Interface edits in a minibinder against a bacterial N-acetyltransferase

The starting design was an 88-residue minibinder that laid three helices against its target, a bacterial N-acetyltransferase. All structures and binding changes described here were computed, and none was measured in the laboratory.

Target sequence: MGVEIRPAVNSDIPELARMVGEMAAYHESIDERVRFDWKEIRAASRWLKLVLERDHHAVWVADHGEGILVGYLWVHLRRLREGYQPPIVGYISHAVLEEHWRGKGLMRQMLDAAYDWFRAKGVDVVTLGVNHRNWGGSAAWYRLGFQDWSHERRLELKPKP

Starting design: MAEKFLKVMEEANRRLKKVVKKLRKKLEKGKLSEEIIFDEFEDEYRKIKRKIKKKLKGKSRYIALMLVTFIINDDIIDVVEELEEAQK

Co-folded model of the target and the binder:
């Protein structure tokens, strides 16, 4: 039974809300045993859905079967304030993959889908923050072609032939 | 606790919609710039962030702040696109 990389659908949103809550525990130094209860998951899910319905966000999931998610990639567009070129960049907000599923090309598959999505939006630079619970360390992102940019890394996408 | 999260998010969304309305009125009058767009959203974000930090804690606070920044980022893109279209 393999893991399927696919776009997120509405039925994934409660599981995504849970996983985003686990990212919050990591980020905020909250004890991971502190639960994000089902009422909070439902409330968060309503707002995650509304954000995902907007044009500038996309999410891919790693589905282990029947909507059991082992990872996700959440990206969006970002307008830069200072008028530097390019004025709009892609941004990788969350790149999450459970440890047992790393090293199998799954994150690469989600990233490739995101790069196609960015290209379709007319974006040719992709950035990410350094302080998220990212799937890989700095070396992994540099091997994927990212370079330092202030407090972010970037990748210039090549045009498709 | 869930009700508090929803109440905070509904108010934040209402405030951001007001900013978008205000900016679109400025656009109609030919008085909108990118600098104004960013300044208005930054000012409103500070107010919303303060309220979120006051009313929410833990995972709920993190998710609310994240969602608000996502909405603002998306609204900025929308309003800048409208400005650029009007300048053609």
């Amino acid at each position: 039974m393999g893991v399927e990389i696919r776009p997120a659908v509405n039925s994934d949103i409660p599981e995504l809300a849970r996983m985003v809550g686990e990212m919050a525990a990591y980020h905020e130094s909250i004890d991971e045993r502190v639960r994000f209860d089902w009422k909070e998951i439902r409330a968060a899910s309503r707002w995650l859905k509304l954000v995902l319905e907007r044009d500038h966000h996309a999410v891919w999931v790693a589905d282990h079967g029947e909507g059991i998610l082992v990872g996700y990639l959440w990206v969006h567009l970002r307008r830069l304030r200072e008028g530097y070129q390019p004025p709009i960049v892609g941004y990788i907000s969350h790149a999450v993959l459970e440890e047992h599923w790393r090293g199998k090309g799954l994150m690469r598959q989600m990233l490739d889908a995101a790069y196609d999505w960015f290209r379709a939006k007319g974006v040719d630079v992709v950035t990410l923050g350094v302080n998220h619970r990212n799937w890989g360390g700095s070396a992994a992102w540099y091997r994927l072609g990212f370079q330092d940019w202030s407090h972010e890394r970037r990748l210039e996408l090549k045009p498709k032939p | 606790m869930a009700e508090k999260f929803l109440k905070v998010m509904e108010e934040a969304n209402r405030r951001l919609k007001k900013v978008v309305k205000k900016l679109r009125k400025k656009l109609e009058k030919g008085k909108l710039s990118e600098e104004i767009i960013f300044d208005e959203f930054e000012d409103e974000y500070r107010k919303i962030k303060r309220k979120i930090k006051k009313k929410l804690k833990g995972k709920s606070r993190y998710i609310a702040l994240m969602l608000v920044t996502f909405i603002i980022n998306d609204d900025i893109i929308d309003v800048v696109e409208e400005l650029e279209e009007a300048q053609k």

The binder's first helix rested on a target helix, with Met9, Glu10 and Asn13 gathered around the target's Trp47. Its second helix set Phe38 and several acidic side chains against the target's Arg79 and Arg81. The third made the most extensive contact: Lys59 and Tyr62 lay by the target's Ala24, Phe70 sat among the target's Val51, His57, Trp74, His76 and Ser93, and Asp74, Asp75 and Asp78 paired with the target's Arg54. Each variant was made from, and compared with, the best design up to that point, called the baseline.

1. E10F, F38E and E42W together greatly reduced predicted binding. The variant could not be placed reliably on the target, so its contacts were unknown. In the baseline, Glu10 had touched the target's Trp47, Phe38 had lain against target residues 79 to 81, and Glu42 had formed a salt bridge with Arg81. Losing both an aromatic surface and a charge pair at that arginine-rich patch was a plausible cause.

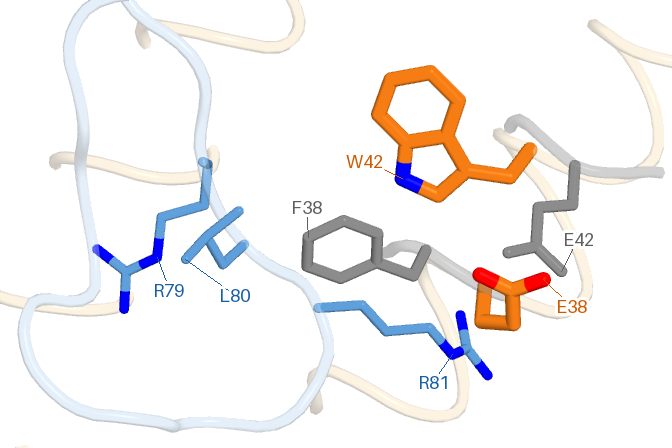
F38E and E42W near the target's Arg79, Leu80 and Arg81, laid onto the baseline pose, with old side chains gray, new ones orange and target residues blue. Only one of the repeated predictions is pictured each time, with dashes for its possible hydrogen bonds; some don't hold up in repeat predictions, and the text doesn't count them.

2. With M9F, I76Q and D78K, predicted binding fell sharply, and no dependable pose emerged. The binder's Met9 had packed against the target's Trp47 and Ile76 against Arg79, while Asp78 had paired with Arg54. A lysine facing that arginine would be expected to repel it, though the three edits could not be separated.

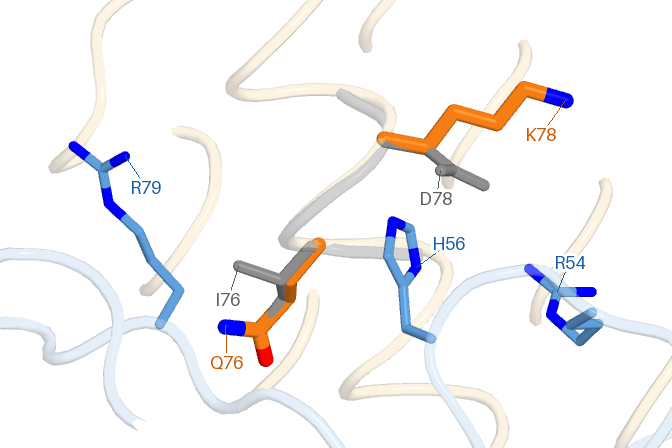
I76Q and D78K beside the target's Arg54, His56 and Arg79, laid onto the baseline pose.

3. The combination of D74E, I77L and E84I strongly reduced predicted binding and left the pose uncertain. The binder's Asp74 had bonded to the target's Arg54 and His56, Ile77 had packed nearby, and Glu84 had paired with Arg79. The longer glutamate at 74 may have misplaced its carboxylate, and isoleucine at 84 could form no salt bridge.

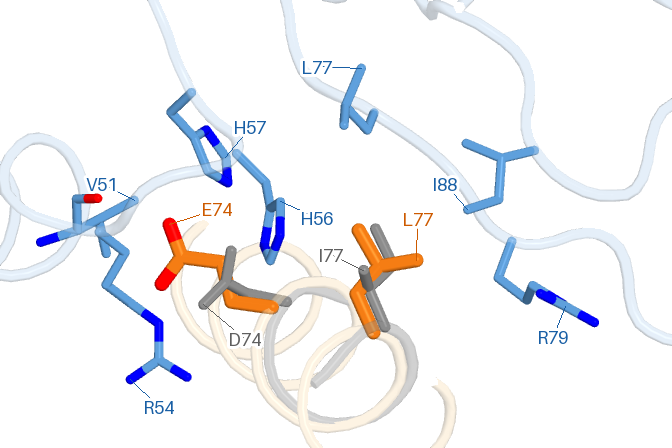
I77L and D74E near the target's Arg54, His56, His57 and Leu77, superimposed on the baseline pose.

4. I77L alone improved predicted binding and became the baseline. The leucine kept isoleucine's contacts with the target's His56 and Leu77 but reached Arg79 and Ile88 in place of Arg78. Leucine branches farther from the backbone, which apparently suited this surface, even though the binder's Lys59 lost its salt bridge to the target's Glu22. The previous loss thus probably involved D74E, E84I or both.

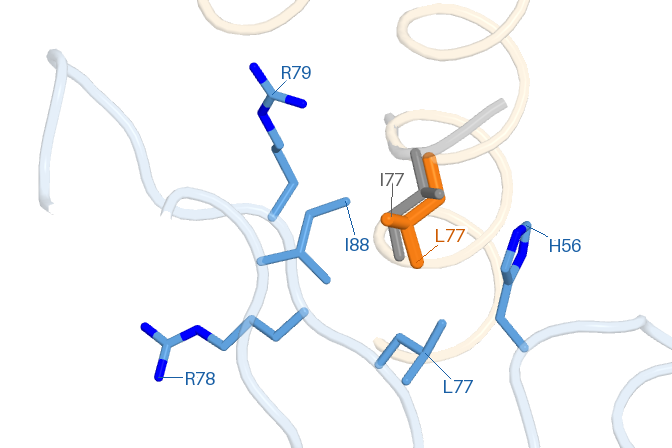
I77L among the target's His56, Leu77, Arg78, Arg79 and Ile88.

5. K4Q, F70N and I71A produced a large reduction in predicted binding. Binder position 4 lay clear of the target throughout. Of the target residues that had surrounded Phe70, asparagine retained only Trp74, and alanine at 71 gave up a faint contact with Val51. The binder's Leu67 also lost the target's Leu48, suggesting that shrinking adjacent hydrophobic side chains loosened the middle of the interface.

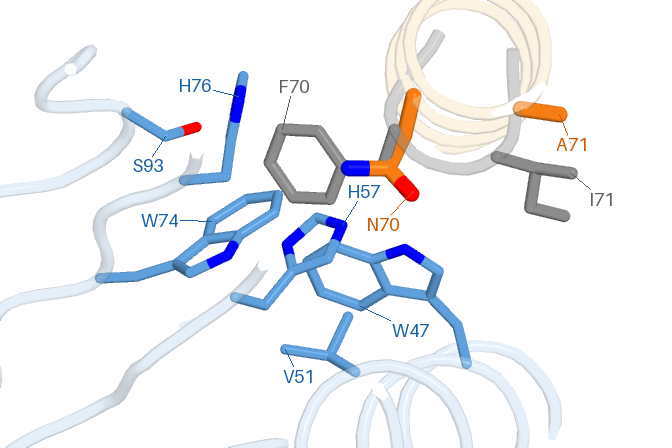
F70N and I71A with the target's Trp47, Val51, Trp74 and His76.

6. After N13Y and K59P, predicted binding was much reduced, with no trustworthy placement of the binder. Its Asn13 had touched the target's Trp47, and Lys59 had lain across Gly21, Ala24 and Phe36 while hydrogen bonding to the backbone of Val34. Proline lacks lysine's reach and donor group and constrains the backbone, making it the likelier cause.

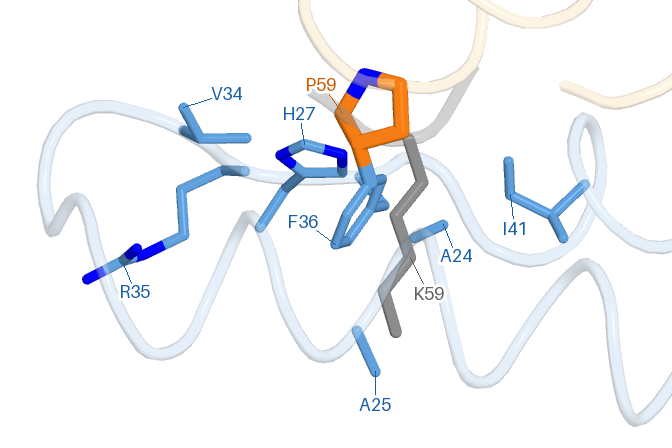
K59P near the target's Ala24, Val34 and Phe36.

7. L6D, E10K and F41L improved predicted binding, and all three were carried forward. In the baseline, Leu6 had packed against the target's Ala43 and Glu10 had paired with Arg46. Asp6 took over that salt bridge and added a hydrogen bond to Trp47, against which Lys10 now lay. Binder position 41 had no lasting target contact with either side chain. Moving the acid one helical turn plausibly helped, but no edit was isolated.

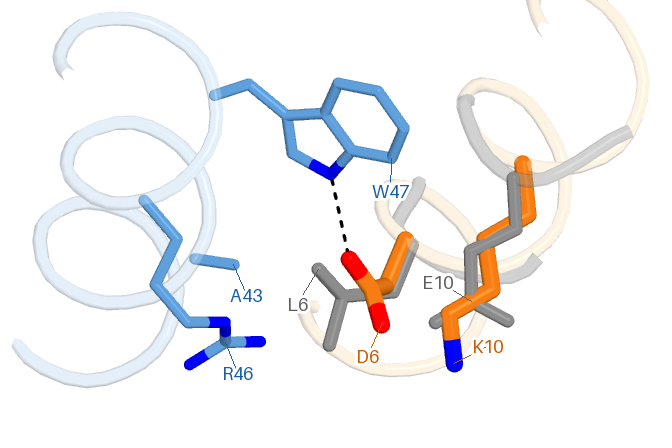
L6D and E10K facing the target's Ala43, Arg46 and Trp47.

8. Predicted binding was severely reduced by D6V, K59E and Y62F, and the model found no convincing pose. Valine could not reproduce Asp6's polar bonds to the target's Arg46 and Trp47, nor could glutamate donate Lys59's hydrogen bond to the target backbone. The binder's Tyr62, which had packed against Ala24, His27 and Glu28, lost only its hydroxyl. Any of these edits might have contributed.

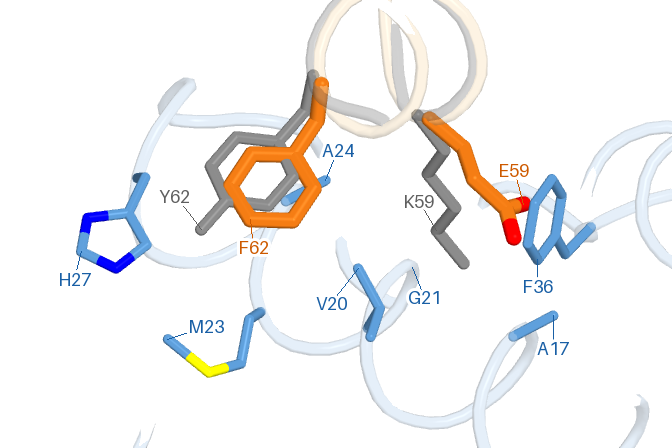
K59E and Y62F near the target's Gly21, Ala24, His27 and Phe36, laid onto the baseline pose.

9. Pairing I63V with L77W reduced predicted binding considerably. The binder's Ile63 had packed against the target's Val20, Phe36 and Ala44, whereas valine only grazed Ala24. Tryptophan kept the leucine's partners and added the target's Arg78, yet the binder's distant Asp6 and Lys10 lost their hold on Trp47. The bulky indole may have shifted the whole binder.

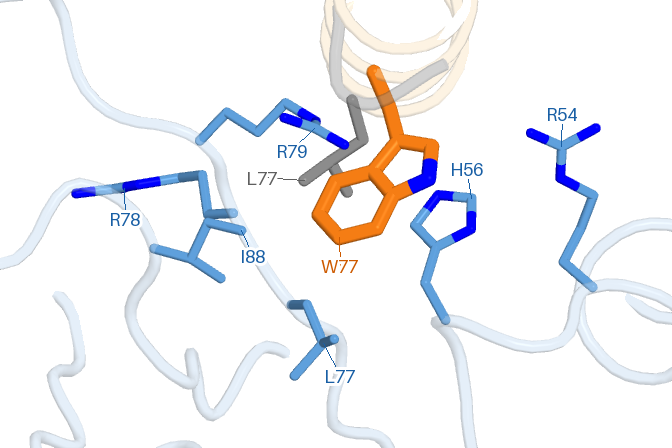
L77W against the target's His56, Leu77, Arg78, Arg79 and Ile88.

10. The single edit I76Y reduced predicted binding. Tyrosine packed against the target's Arg79, as isoleucine had, but the binder's Phe38 lost that arginine, and Asp39 and Glu42 lost their salt bridges to Arg81. The larger ring seemed to crowd the second helix away, a cost that new contacts along the third helix did not offset.

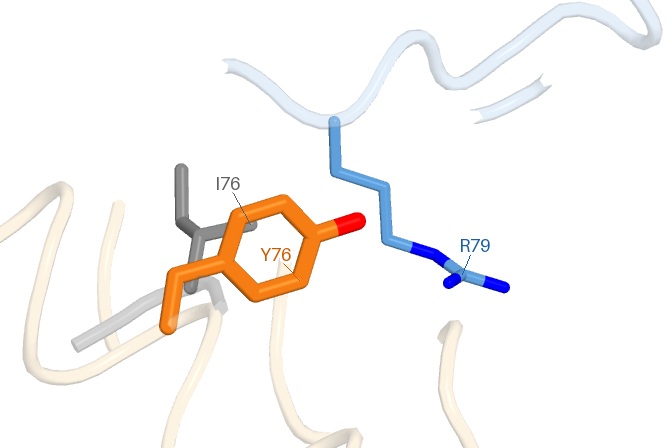
I76Y beside the target's Arg79.

11. D6E left predicted binding essentially unchanged, and Asp6 was retained. Glutamate preserved the salt bridge to the target's Arg46 and the hydrogen bond to Trp47, with some added packing on the indole. The site appeared to accept a carboxylate on a side chain of either length.

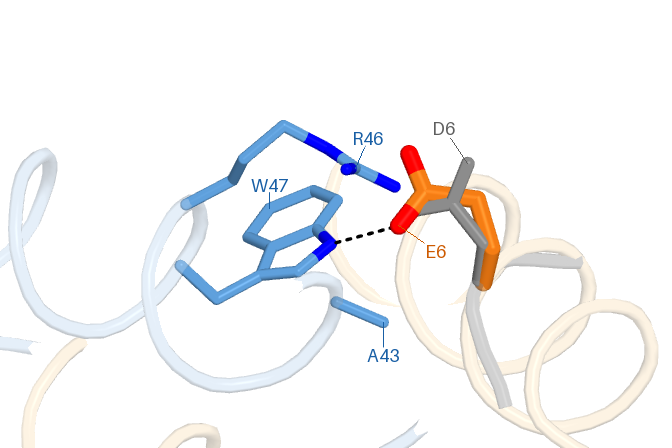
D6E with the target's Ala43, Arg46 and Trp47.

12. A steep reduction in predicted binding followed F38Y, K59G and F70Y. Tyrosine at binder position 38 kept the target's Arg81 but lost Arg79. Glycine barely brushed the surface that Lys59 had covered and made no hydrogen bond to the target's Val34. Tyrosine at 70 kept the phenylalanine's contacts and added a hydrogen bond to the target's Ser93, so the contacts pointed more toward the other two edits.

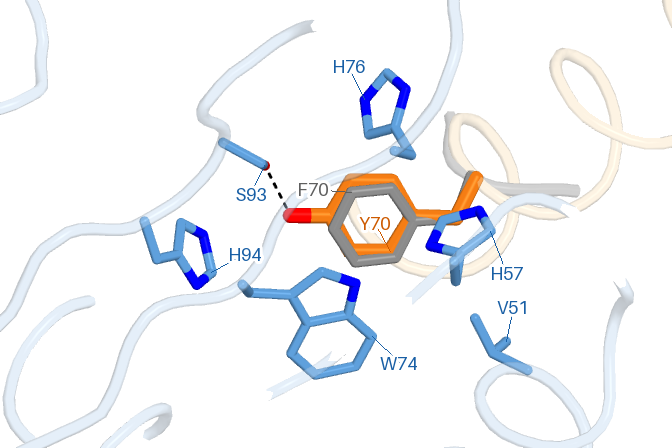
F70Y among the target's Val51, His57, Trp74, His76 and Ser93.

13. N13Y with I63V improved predicted binding, giving a new baseline. Where Asn13 had touched only the target's Trp47, tyrosine also covered Leu50. Valine at binder position 63 kept the target's Val20 and Phe36 but lost Ala44. The added aromatic surface was the more evident gain, although neither edit was tested alone. Their success here cast further suspicion on K59P in variant 6 and L77W in variant 9.

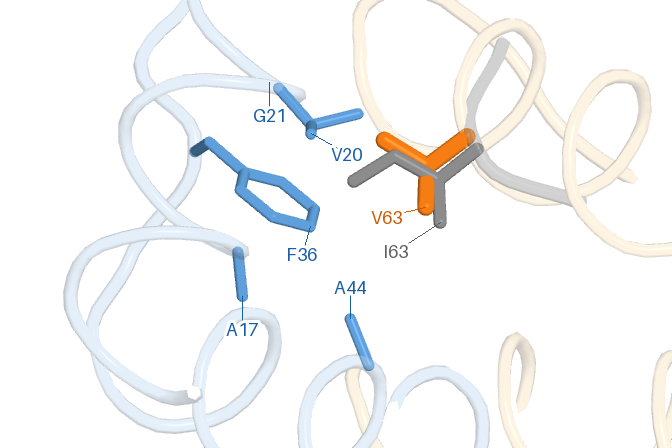
I63V near the target's Val20, Phe36 and Ala44.

14. Y13L, D39P and D78H together reduced predicted binding. Leucine at binder position 13 kept the target's Trp47 but not Leu50. Proline, placed within the second helix, lost Asp39's salt bridge to the target's Arg81. Histidine traded Asp78's bonds to the target's Arg54 and His56 for a hydrogen bond to Asp55 and packing nearby. Each edit removed a contact, so the cost may have been shared.

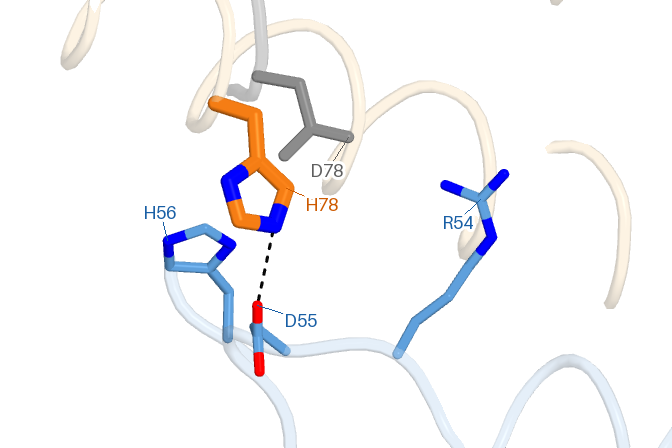
D78H beside the target's Arg54, Asp55 and His56.

15. Predicted binding was about the same with K49E and K53E, which were not kept. Both positions lay on the binder's second helix, without steady target contact before or after, which probably explained why reversing their charges mattered so little.

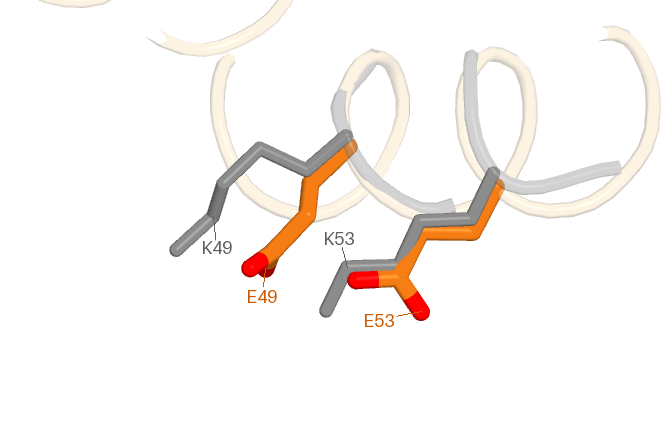
K49E and K53E, with no target residue close enough to be drawn.

16. F70N by itself reduced predicted binding. Asparagine still touched the target's Val51, His57 and Trp74 and hydrogen bonded to His76, but it lost the ring's packing on His76 and Ser93. In this setting, the small amide seemed an incomplete substitute for an aromatic side chain.

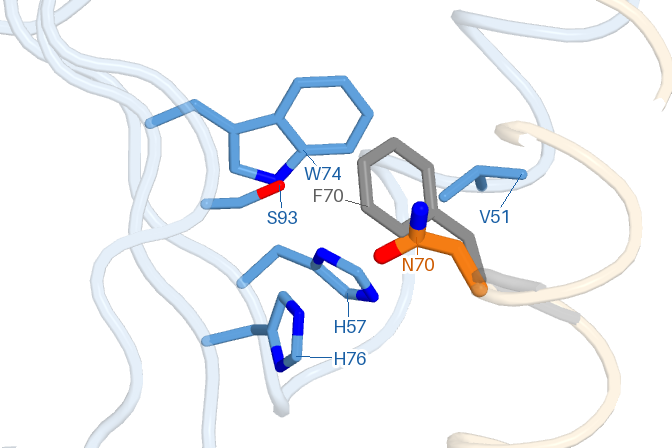
F70N among the target's Val51, His57, Trp74, His76 and Ser93.

17. When L16I accompanied F70N, predicted binding was practically unchanged, and the baseline stood. The binder's Asn70 made the same contacts as in the previous variant, and position 16 stayed off the target. The contacts did not explain the different outcome, which showed that the cost of losing Phe70 was not fixed.

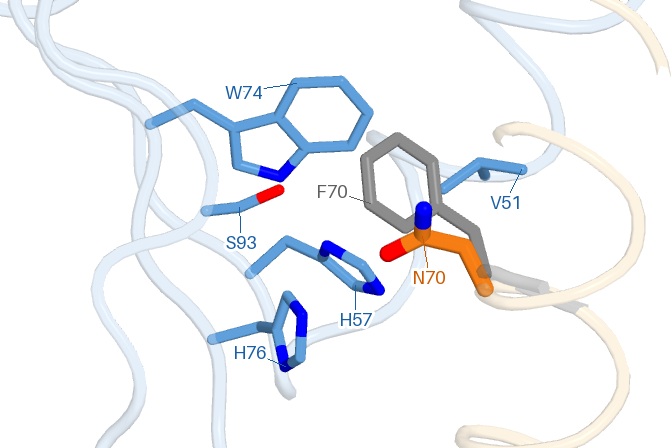
F70N in the variant also carrying L16I, with the target's Val51, His57, Trp74 and His76.

18. K29E, K49E and E81Q made no appreciable difference to predicted binding and were not adopted. None of these binder positions, one on each helix, held a steady target contact before or after. Elsewhere, the binder's Asp74 exchanged its hydrogen bond to the target's His56 for simple packing, with no evident cost.

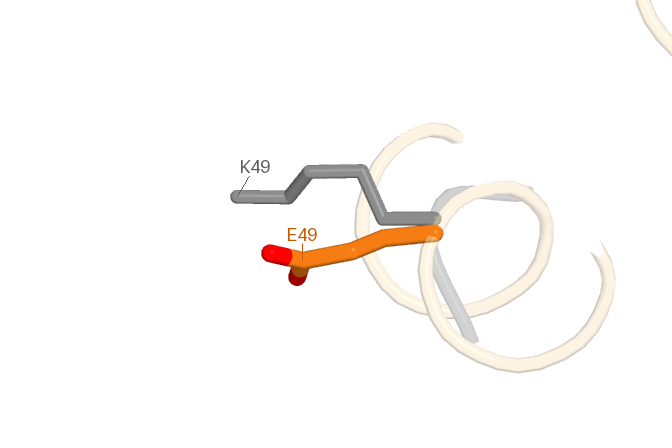
K49E, with no target residue near enough to be shown.

The best design overall was variant 13, which carried L6D, E10K, N13Y, F41L, I63V and I77L. Its predicted binding was greatly improved over the start, and its interface was modelled with confidence.

Final design: MAEKFDKVMKEAYRRLKKVVKKLRKKLEKGKLSEEIIFDELEDEYRKIKRKIKKKLKGKSRYVALMLVTFIINDDILDVVEELEEAQK

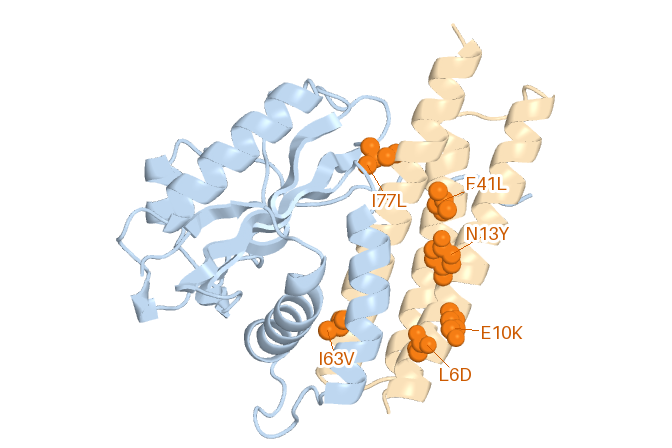
The final complex, with the target pale blue, the binder pale orange and side chains that differ from the start as orange spheres.

Around the target's Arg46, Trp47 and Leu50, the predictions favored an acid of either length at binder position 6, with Met9, Lys10 and an aromatic Tyr13 covering the tryptophan. In the centre, they favored hydrophobic side chains at binder positions 63, 66, 67, 70 and 71, although asparagine at 70 was tolerated in one context. Every variant that replaced the binder's Lys59 fared much worse, suggesting a need for its long side chain beside the target's Ala24 and Phe36, though it was never edited alone.

Near the target's Arg54, His56, Arg79 and Arg81, the favored designs kept acids at binder positions 39, 42, 74, 78 and 84, alongside Phe38 and medium-sized aliphatic side chains at 76 and 77. The clearest isolated preferences were for leucine over isoleucine at 77 and isoleucine over tyrosine at 76. The predictions argued against bulky rings at those two positions and, on evidence from combined edits, against prolines at the interface and the removal of acids facing the target's arginines. Changing charges away from the interface brought no predicted gain.